Designing a nanobody against a DUF1922 domain protein

The site on this DUF1922 domain-containing protein from Methanomicrobiaceae poses a mixed chemical problem: its helices display aromatic and aliphatic side chains among glutamates and lysines. A binder has to cover greasy surface while accommodating charges that prefer water. All structures and outcomes here are computed predictions, untested by experiment.

Target sequence: MYLILKCPGCSTFTYVDKYSPQRLCPQCGEIIDVAGATIYLEVSDYRLAESIIAELKKYLTAQKRKDLTEEEREQIRKEYAEWMKQTLLNPEKSNDSKKMTKIIES

Starting nanobody: DVQLVESGGGLVQAGGSLRLSCAASGFTLGSYGMYWGRQAPGKGREWVSGIIALIPVTAYASSVKGRFTISRDNAKNTLYLQMNNLKPEDTALYYCAKSDVRGGSGSLYWGQGTQVTVSS

The predicted pose of the binder on its target:
């Protein structure tokens, strides 16, 4: 599981392994204190995390903004949760979250 | 009133391409998660692709990955599905759907569908 967050030290968008004992920011090199960080989403695949970060940066740049509002963050969390539920309702698969991860690479 | 109107289906030979459109009215398309689903004759409805609200992060069923591309044009309030390298097993009635998580229930609103028939 990976946490998509904004580094408290340098404000870059990045992701960390939720269960890793050491969580370093790839931009500034500091240890990320997850308790002090804004968590955007929790996802099962780092490639999905990279895609979400890329699209988030593009959206904010186009809007000339530095961050989402808390309302927008909560909407993204709710839409992602609904999306995961819909993939589980696909009659062929009970483990669609793992297949979703591979699909999103495109 | 919320309305979803699919178009762009048709008869196409295997290996061909089609682009489906889903014209939305009664809501701002980019503010909601949007999906494509399909139903082949004698089968249940299958989820095909989705795109998240606000940011255009996309997902695909494994059977269509690398061949299909979901996109949206917020200025035209329209969702698209580009289908390339079509196969006979892609033959189905294709539906778009709107998420309703902002309304609280989590159910989907489905369109009427557009038929895609892929001949060998």
């Amino acid at each position: 599981m990976y946490l998509i967050l904004k580094c408290p030290g340098c404000s870059t968008f990045t992701y960390v392994d939720k269960y890793s004992p050491q969580r370093l920011c790839p931009q500034c090199g500091e240890i990320i204190d997850v308790a002090g960080a804004t968590i955007y989403l929790e996802v099962s695949d780092y490639r999905l995390a990279e895609s979400i970060i890329a699209e988030l940066k593009k959206y904010l740049t186009a809007q000339k903004r530095k961050d989402l509002t808390e309302e927008e963050r909560e909407q993204i969390r709710k839409e992602y949760a609904e999306w995961m539920k819909q993939t589980l309702l696909n009659p062929e698969k009970s483990n669609d979250s793992k297949k979703m991860t591979k699909i999103i690479e495109s | 009133d919320v309305q979803l109107v699919e178009s762009g289906g048709g008869l196409v030979q295997a290996g061909g391409s089609l682009r489906l459109s889903c014209a939305a009215s009664g809501f701002t398309l980019g503010s909601y998660g949007m999906y494509w689903g399909r139903q082949a004759p004698g089968k249940g409805r299958e989820w095909v692709s989705g795109i998240i609200a606000l940011i255009p992060v996309t997902a695909y069923a494994s059977s269509v990955k690398g061949r299909f591309t979901i996109s949206r044009d917020n200025a035209k309030n329209t969702l698209y599905l580009q289908m390339n390298n079509l196969k006979p097993e892609d033959t189905a009635l294709y539906y778009c759907a709107k998420s309703d998580v902002r309304g609280g229930s989590g159910s989907l609103y489905w369109g009427q569908g557009t038929q895609v028939t892929v001949s060998s």

Numbering is sequential along each chain, not by an antibody scheme. Initially, the binder's CDR2 lies against target E55, Y59, I76 and W83, while CDR1 and CDR3 both reach target E79. Each candidate mutates the running best, which changes only when predicted binding improves.

1. Following V101I, this binder is predicted to bind about as tightly as the starting design. In CDR3, either side chain rests against target K78, E79 and E82. The pose shifts and trades contacts elsewhere, with no apparent profit from the extra carbon, so valine stays.

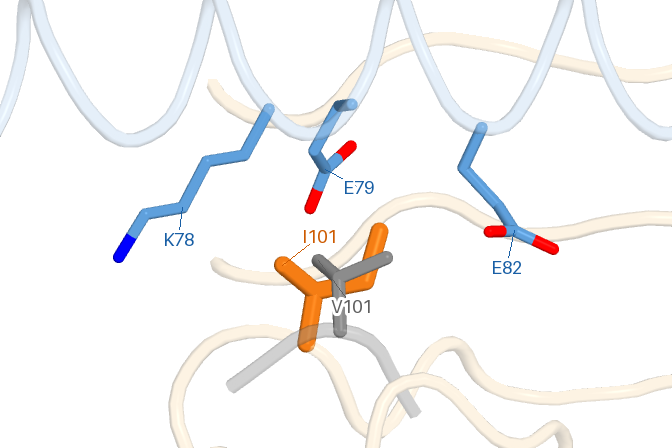
V101I, with the old side chain in gray, the new in orange, and target K78, E79 and E82 in blue. Dashes in these pictures mark polar contacts in a single prediction; the description keeps to bonds found in a majority of the models.

2. A change is made to the binder: Y32N+I52L. The predicted outcome is an improvement, and both mutations carry forward. In CDR2, L52 keeps isoleucine's contact with target W83 and adds E79, while position 32 in CDR1 gives up a marginal touch on that glutamate. Binder K65 also gains target E105 and S106. Leucine may fit better, but neither mutation is tested alone.

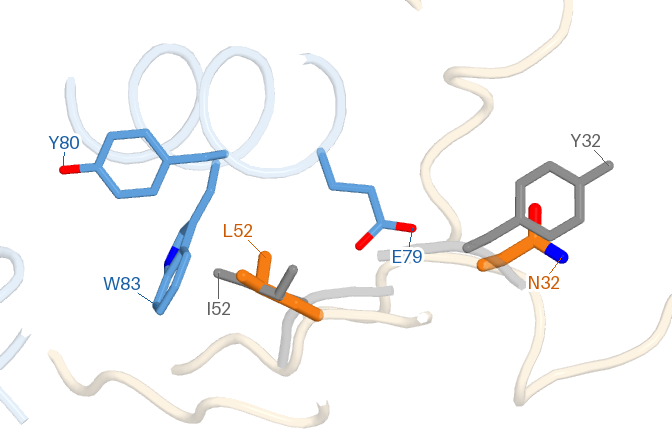
Y32N+I52L with target E79, Y80 and W83.

3. What P56Y produces is essentially unaltered predicted binding. Proline in CDR2 sits against target E55, which the larger tyrosine only grazes. The shifted pose gains CDR1 backbone hydrogen bonds but sheds packing elsewhere, perhaps an even trade. Proline stays.

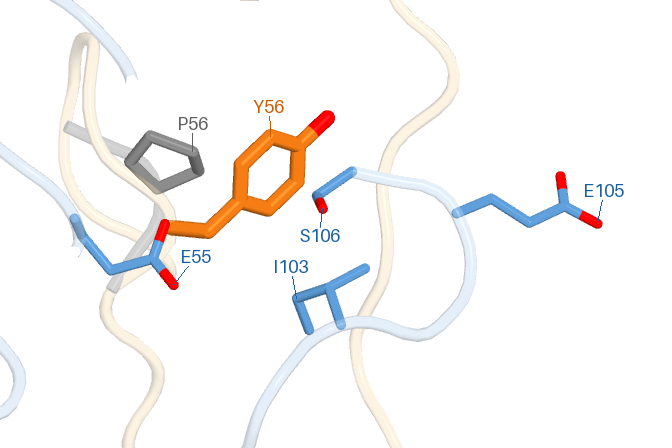
P56Y with target E55, I103, E105 and S106.

4. The V57K variant's modelled grip on the target is far looser than before. In CDR2, valine nestles among target S51, I52, E55 and W83; with lysine, no reliable pose emerges. Burying a long, charged side chain in this partly hydrophobic spot is probably too costly.

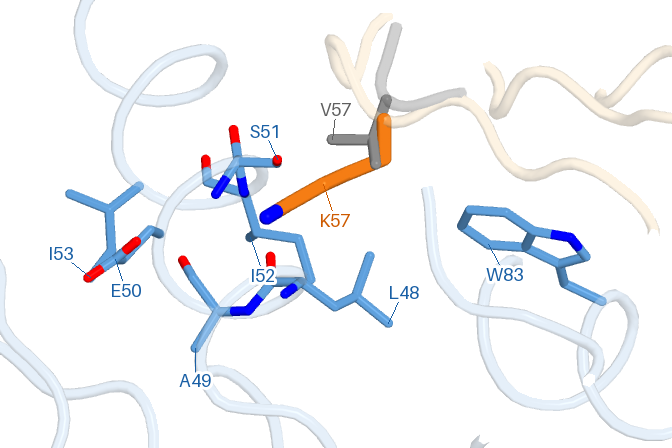
V57K laid onto the earlier design's pose, near target S51, I52 and W83.

5. The P56N variant is assessed here, and its predicted binding is stronger than that of the running best. Asparagine only brushes target E55, but binder S31 and G33 gain backbone hydrogen bonds to target Q75 and E79. Tyrosine gains those too without benefit, so the contacts do not fully explain the result. N56 is kept.

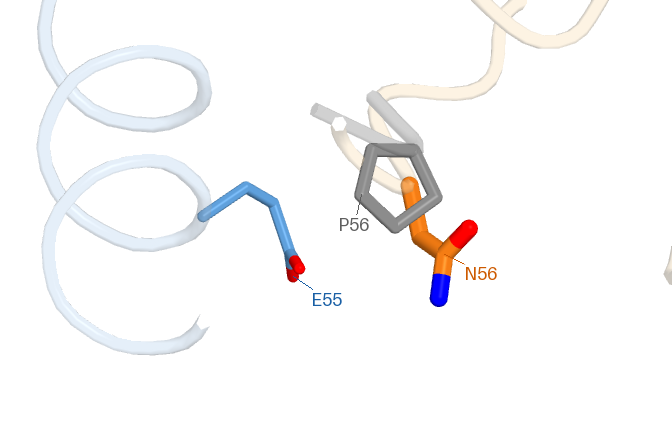
P56N beside target E55.

6. Following N32Y+R102S, this binder is expected to bind more tightly, and it becomes the running best. The restored tyrosine skims target Q75 and E79, while CDR3 position 102 has no lasting contact before or after. Binder G106 gains a backbone hydrogen bond to target K85, suggesting an indirect effect on the loop that cannot be assigned to either mutation.

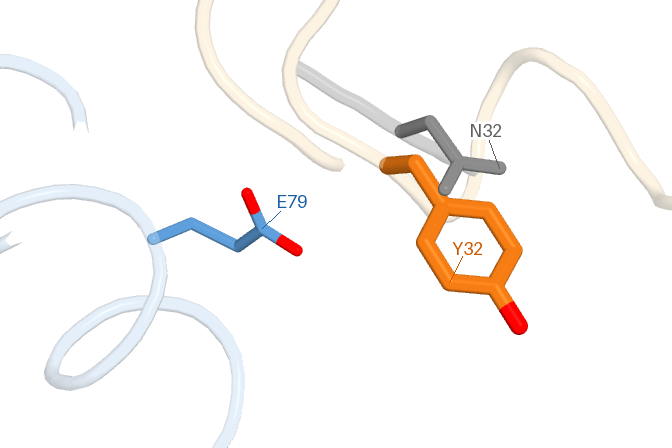
N32Y beside target E79.

7. A change is made to the binder: S99A. The computed outcome for binding is a decline. This CDR3 serine donates a hydrogen bond to target E79, whereas alanine lies at the edge of contact with target E79 and E82. In this setting, little seems to compensate for the missing hydroxyl.

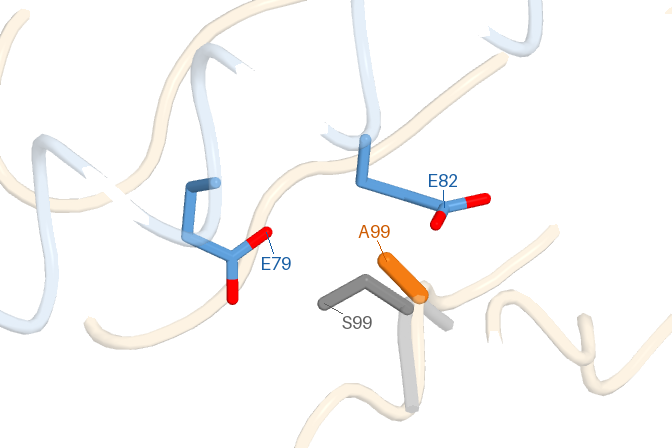
S99A with target E79 and E82.

8. What L52D+G106Q produces is much weaker predicted binding, with no dependable pose. Beforehand, binder L52 leans on target E79, Y80 and W83, and the G106 backbone bonds to target K85. Aspartate would put negative charge beside a glutamate and aromatic rings, a plausible penalty, though losing glycine's flexibility may also matter.

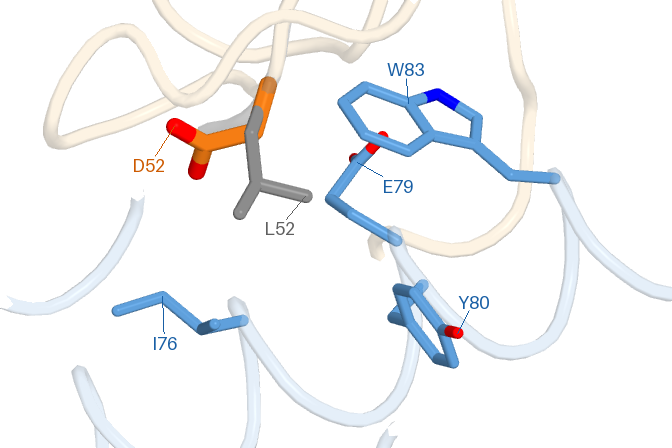
L52D with target I76, E79, Y80 and W83.

9. The A53V+L54R+I55E variant's predicted grip is far looser than before. The original CDR2 residues cover target E55, L56, Y59, E72, I76 and E79. The candidate adopts a different pose, where its V53 and E55 make no stable contact and its R54 merely grazes target E50 and A54. Charging a hydrophobic loop tip probably spoils its fit, although the mutations are not separated.

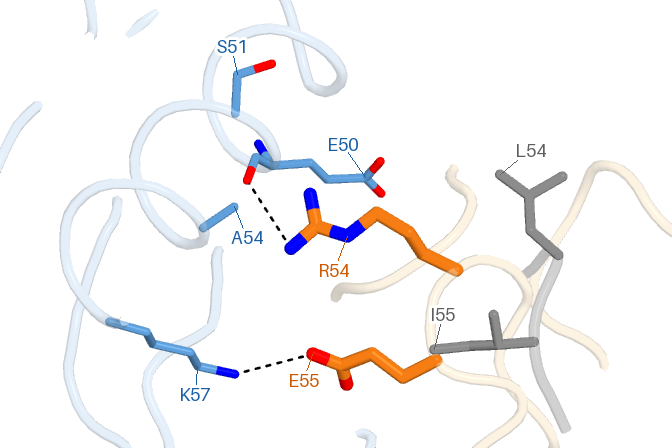
L54R+I55E near target E50, S51, A54 and K57, with the old binder laid onto the new pose.

10. Here the candidate is L52M+S105G+L108Y, and its modelled binding is far weaker than that of the running best. M52 keeps target Y80 and W83 but loses E79. In CDR3, position 105 remains out of steady contact, while Y108 retains packing with target Q86 and adds hydrogen bonds to it and E82. However, binder Y35 and G106 lose their bonds to target W83 and K85. New hydrogen bonds evidently need not mean a net gain.

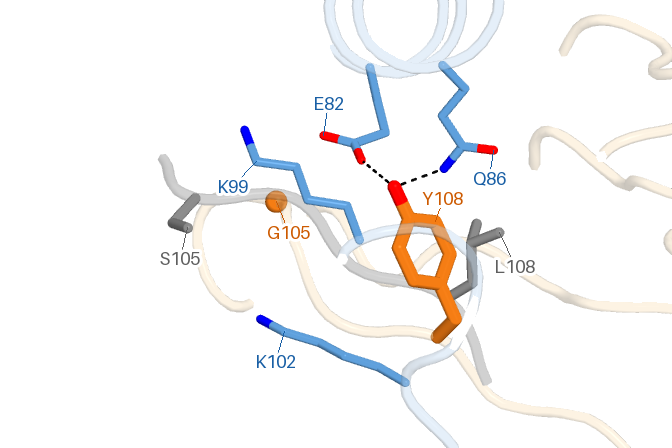
S105G+L108Y near target E82, Q86, K99 and K102, with the old binder laid onto the new pose.

11. Following V101Y, this binder is predicted to bind less tightly. Tyrosine adds a hydrogen bond to target E79 but loses valine's contact with target E82, and the bonds from binder Y35 and G106 again disappear. The ring may be too bulky to leave its neighbors undisturbed.

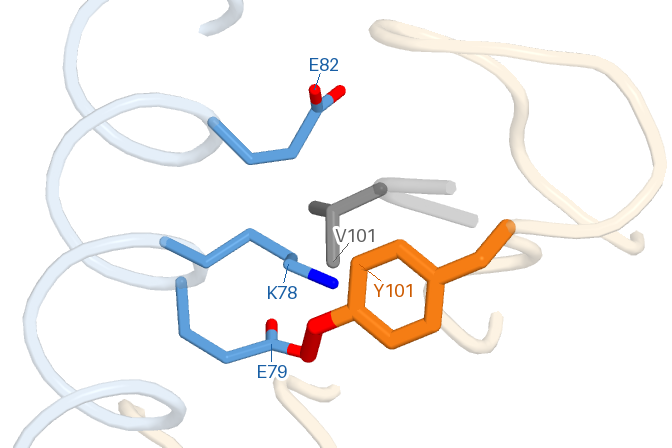
V101Y with target K78, E79 and E82.

12. A change is made to the binder: N56P. The predicted outcome is a steep decline. Either residue scarcely reaches target E55, but the pose shifts, costing the backbone bonds of binder S31 and G33 and the contact of L52 with target Y80. Proline's rigid backbone may position this version of the loop poorly.

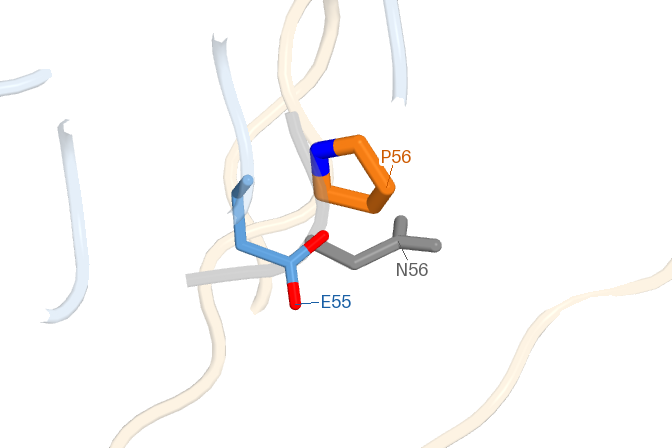
N56P beside target E55.

13. What I55F produces is weaker computed binding. Phenylalanine keeps isoleucine's contacts with target E55, L56 and Y59 and adds I76, yet the pose moves and binder L52 parts from target Y80. The larger ring may win its contact at the expense of the overall fit.

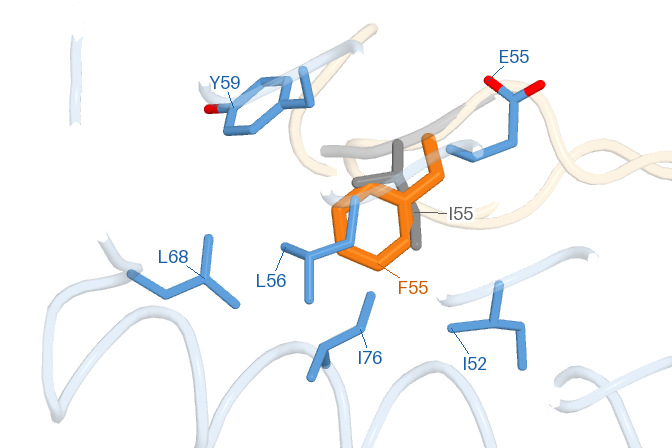
I55F among target E55, L56, Y59 and I76.

14. The L52H variant's grip is predicted to be much looser than before. Histidine retains leucine's partners, reaches target I76 and hydrogen-bonds to the target Y80 backbone. In the shifted pose, though, target W83 loses its hydrogen bond from binder Y35 and its contact with binder V57. A polar ring seems ill suited to this largely hydrophobic niche.

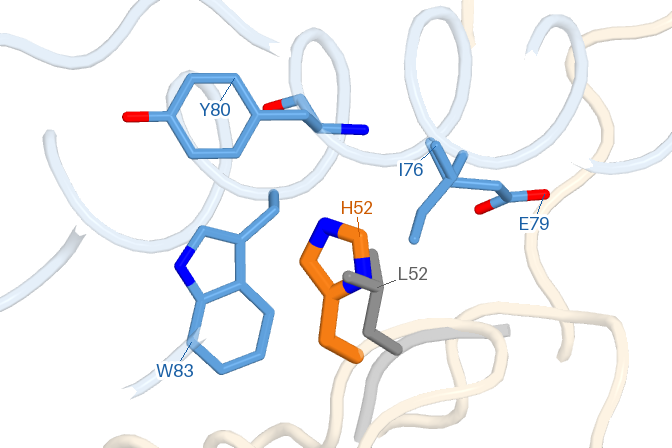
L52H among target I76, E79, Y80 and W83.

15. It is A53G+N56P+S99A that is assessed here, and its predicted binding is stronger than that of the running best, so all three carry forward. G53 makes a backbone hydrogen bond to target E79 in place of alanine's packing, P56 settles against target E55, and A99 trades serine's bond for packing with target E79 and E82. Binder W47 also gains target W83 and Q86. Since N56P and S99A each hurt alone, glycine may let the interface accommodate them, but A53G is never isolated.

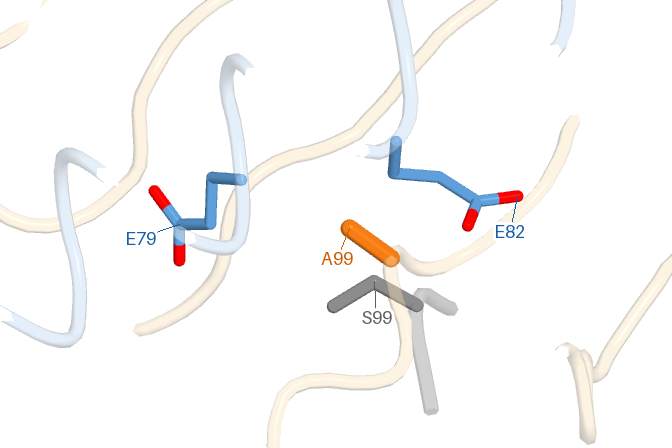
S99A with target E79 and E82.

16. Following G33R+Y35R+L52D, this binder is expected to bind far less tightly, and it cannot be placed with confidence. Previously, G33 in CDR1 bonds to target E79 through its backbone, Y35 meets target W83 and Q86, and L52 also touches that tryptophan. Arginines might seem suited to an acidic helix, but so much bulk and charge probably disrupt this close fit.

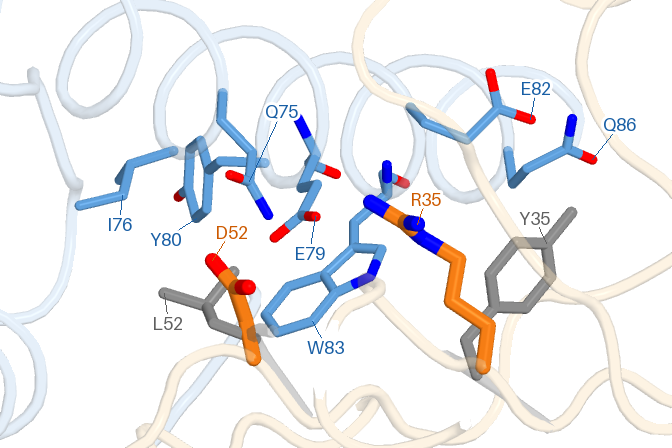
Y35R+L52D laid onto the earlier design's pose, near target E79, E82, W83 and Q86.

17. A change is made to the binder: A99L+V101L+G106T. The modelled outcome is a decline. L99 keeps alanine's partners, while L101 exchanges target E79 for Q75 and loses a backbone bond to target K78. Position 106 remains peripheral. Together, the larger side chains may crowd CDR3, as packing by binder Y35, I55 and V57 also changes.

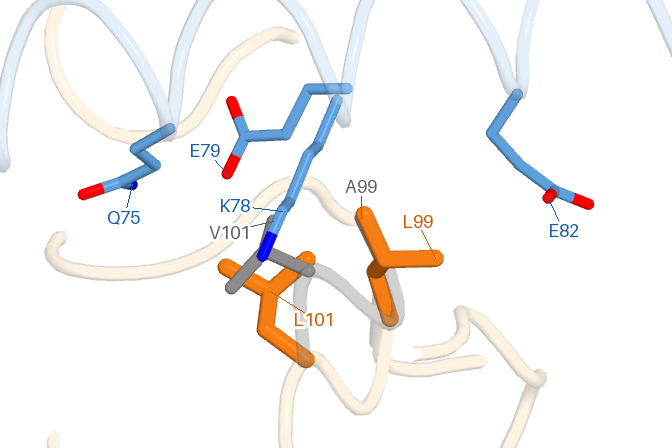
A99L+V101L with target Q75, K78, E79 and E82.

18. What V101I produces is effectively unaltered predicted binding. Isoleucine still lies against target K78 and E79 but lacks valine's backbone bond to the lysine, while binder framework E46 gains a salt bridge with target K102. These changes may cancel, and valine stays.

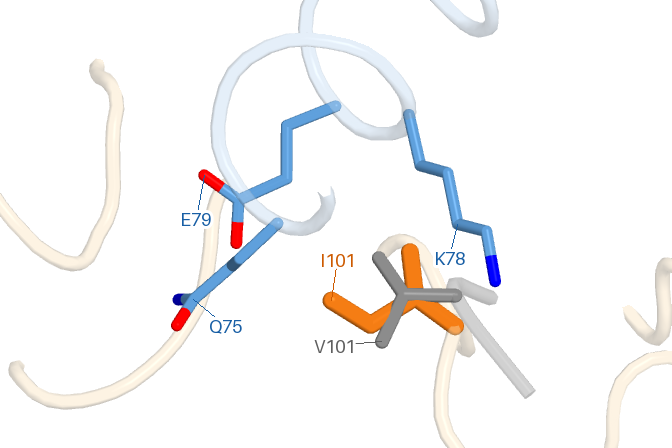
V101I with target Q75, K78 and E79.

The overall best is candidate 15, which differs from the start by I52L+A53G+S99A+R102S and is predicted to bind far better, with a confidently modelled interface.

Final nanobody: DVQLVESGGGLVQAGGSLRLSCAASGFTLGSYGMYWGRQAPGKGREWVSGILGLIPVTAYASSVKGRFTISRDNAKNTLYLQMNNLKPEDTALYYCAKADVSGGSGSLYWGQGTQVTVSS

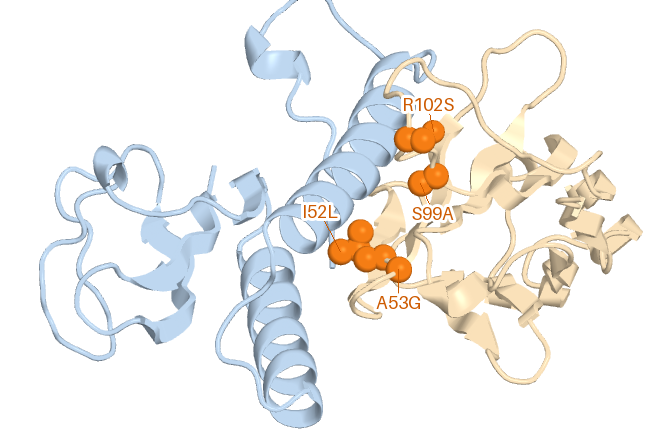
The final complex, with the target pale blue, the binder pale orange and side chains that differ from the start as orange spheres.

For this target, the predictions favor an aliphatic CDR2: binder L52 against target W83, L54 and I55 over target Y59 and I76, and V57 beside target I52. Binder Y35 and W47 add aromatic cover for target W83 and Q86. Target E79 is met by backbone hydrogen bonds from binder G33 and G53, while framework Y60, S62 and K65 supply polar partners for target E105.

In CDR3, they favor compact side chains, with valine or isoleucine at binder position 101. Binder positions 56 and 99 depend on context: asparagine and serine are preferred alongside A53, whereas proline and alanine work alongside G53. The predictions disfavor candidates that put charge into the hydrophobic CDR2 positions, histidine at 52, or aromatic rings at 55 and 101. An added contact is best judged by what happens to the rest of the interface, especially around target E79 and W83.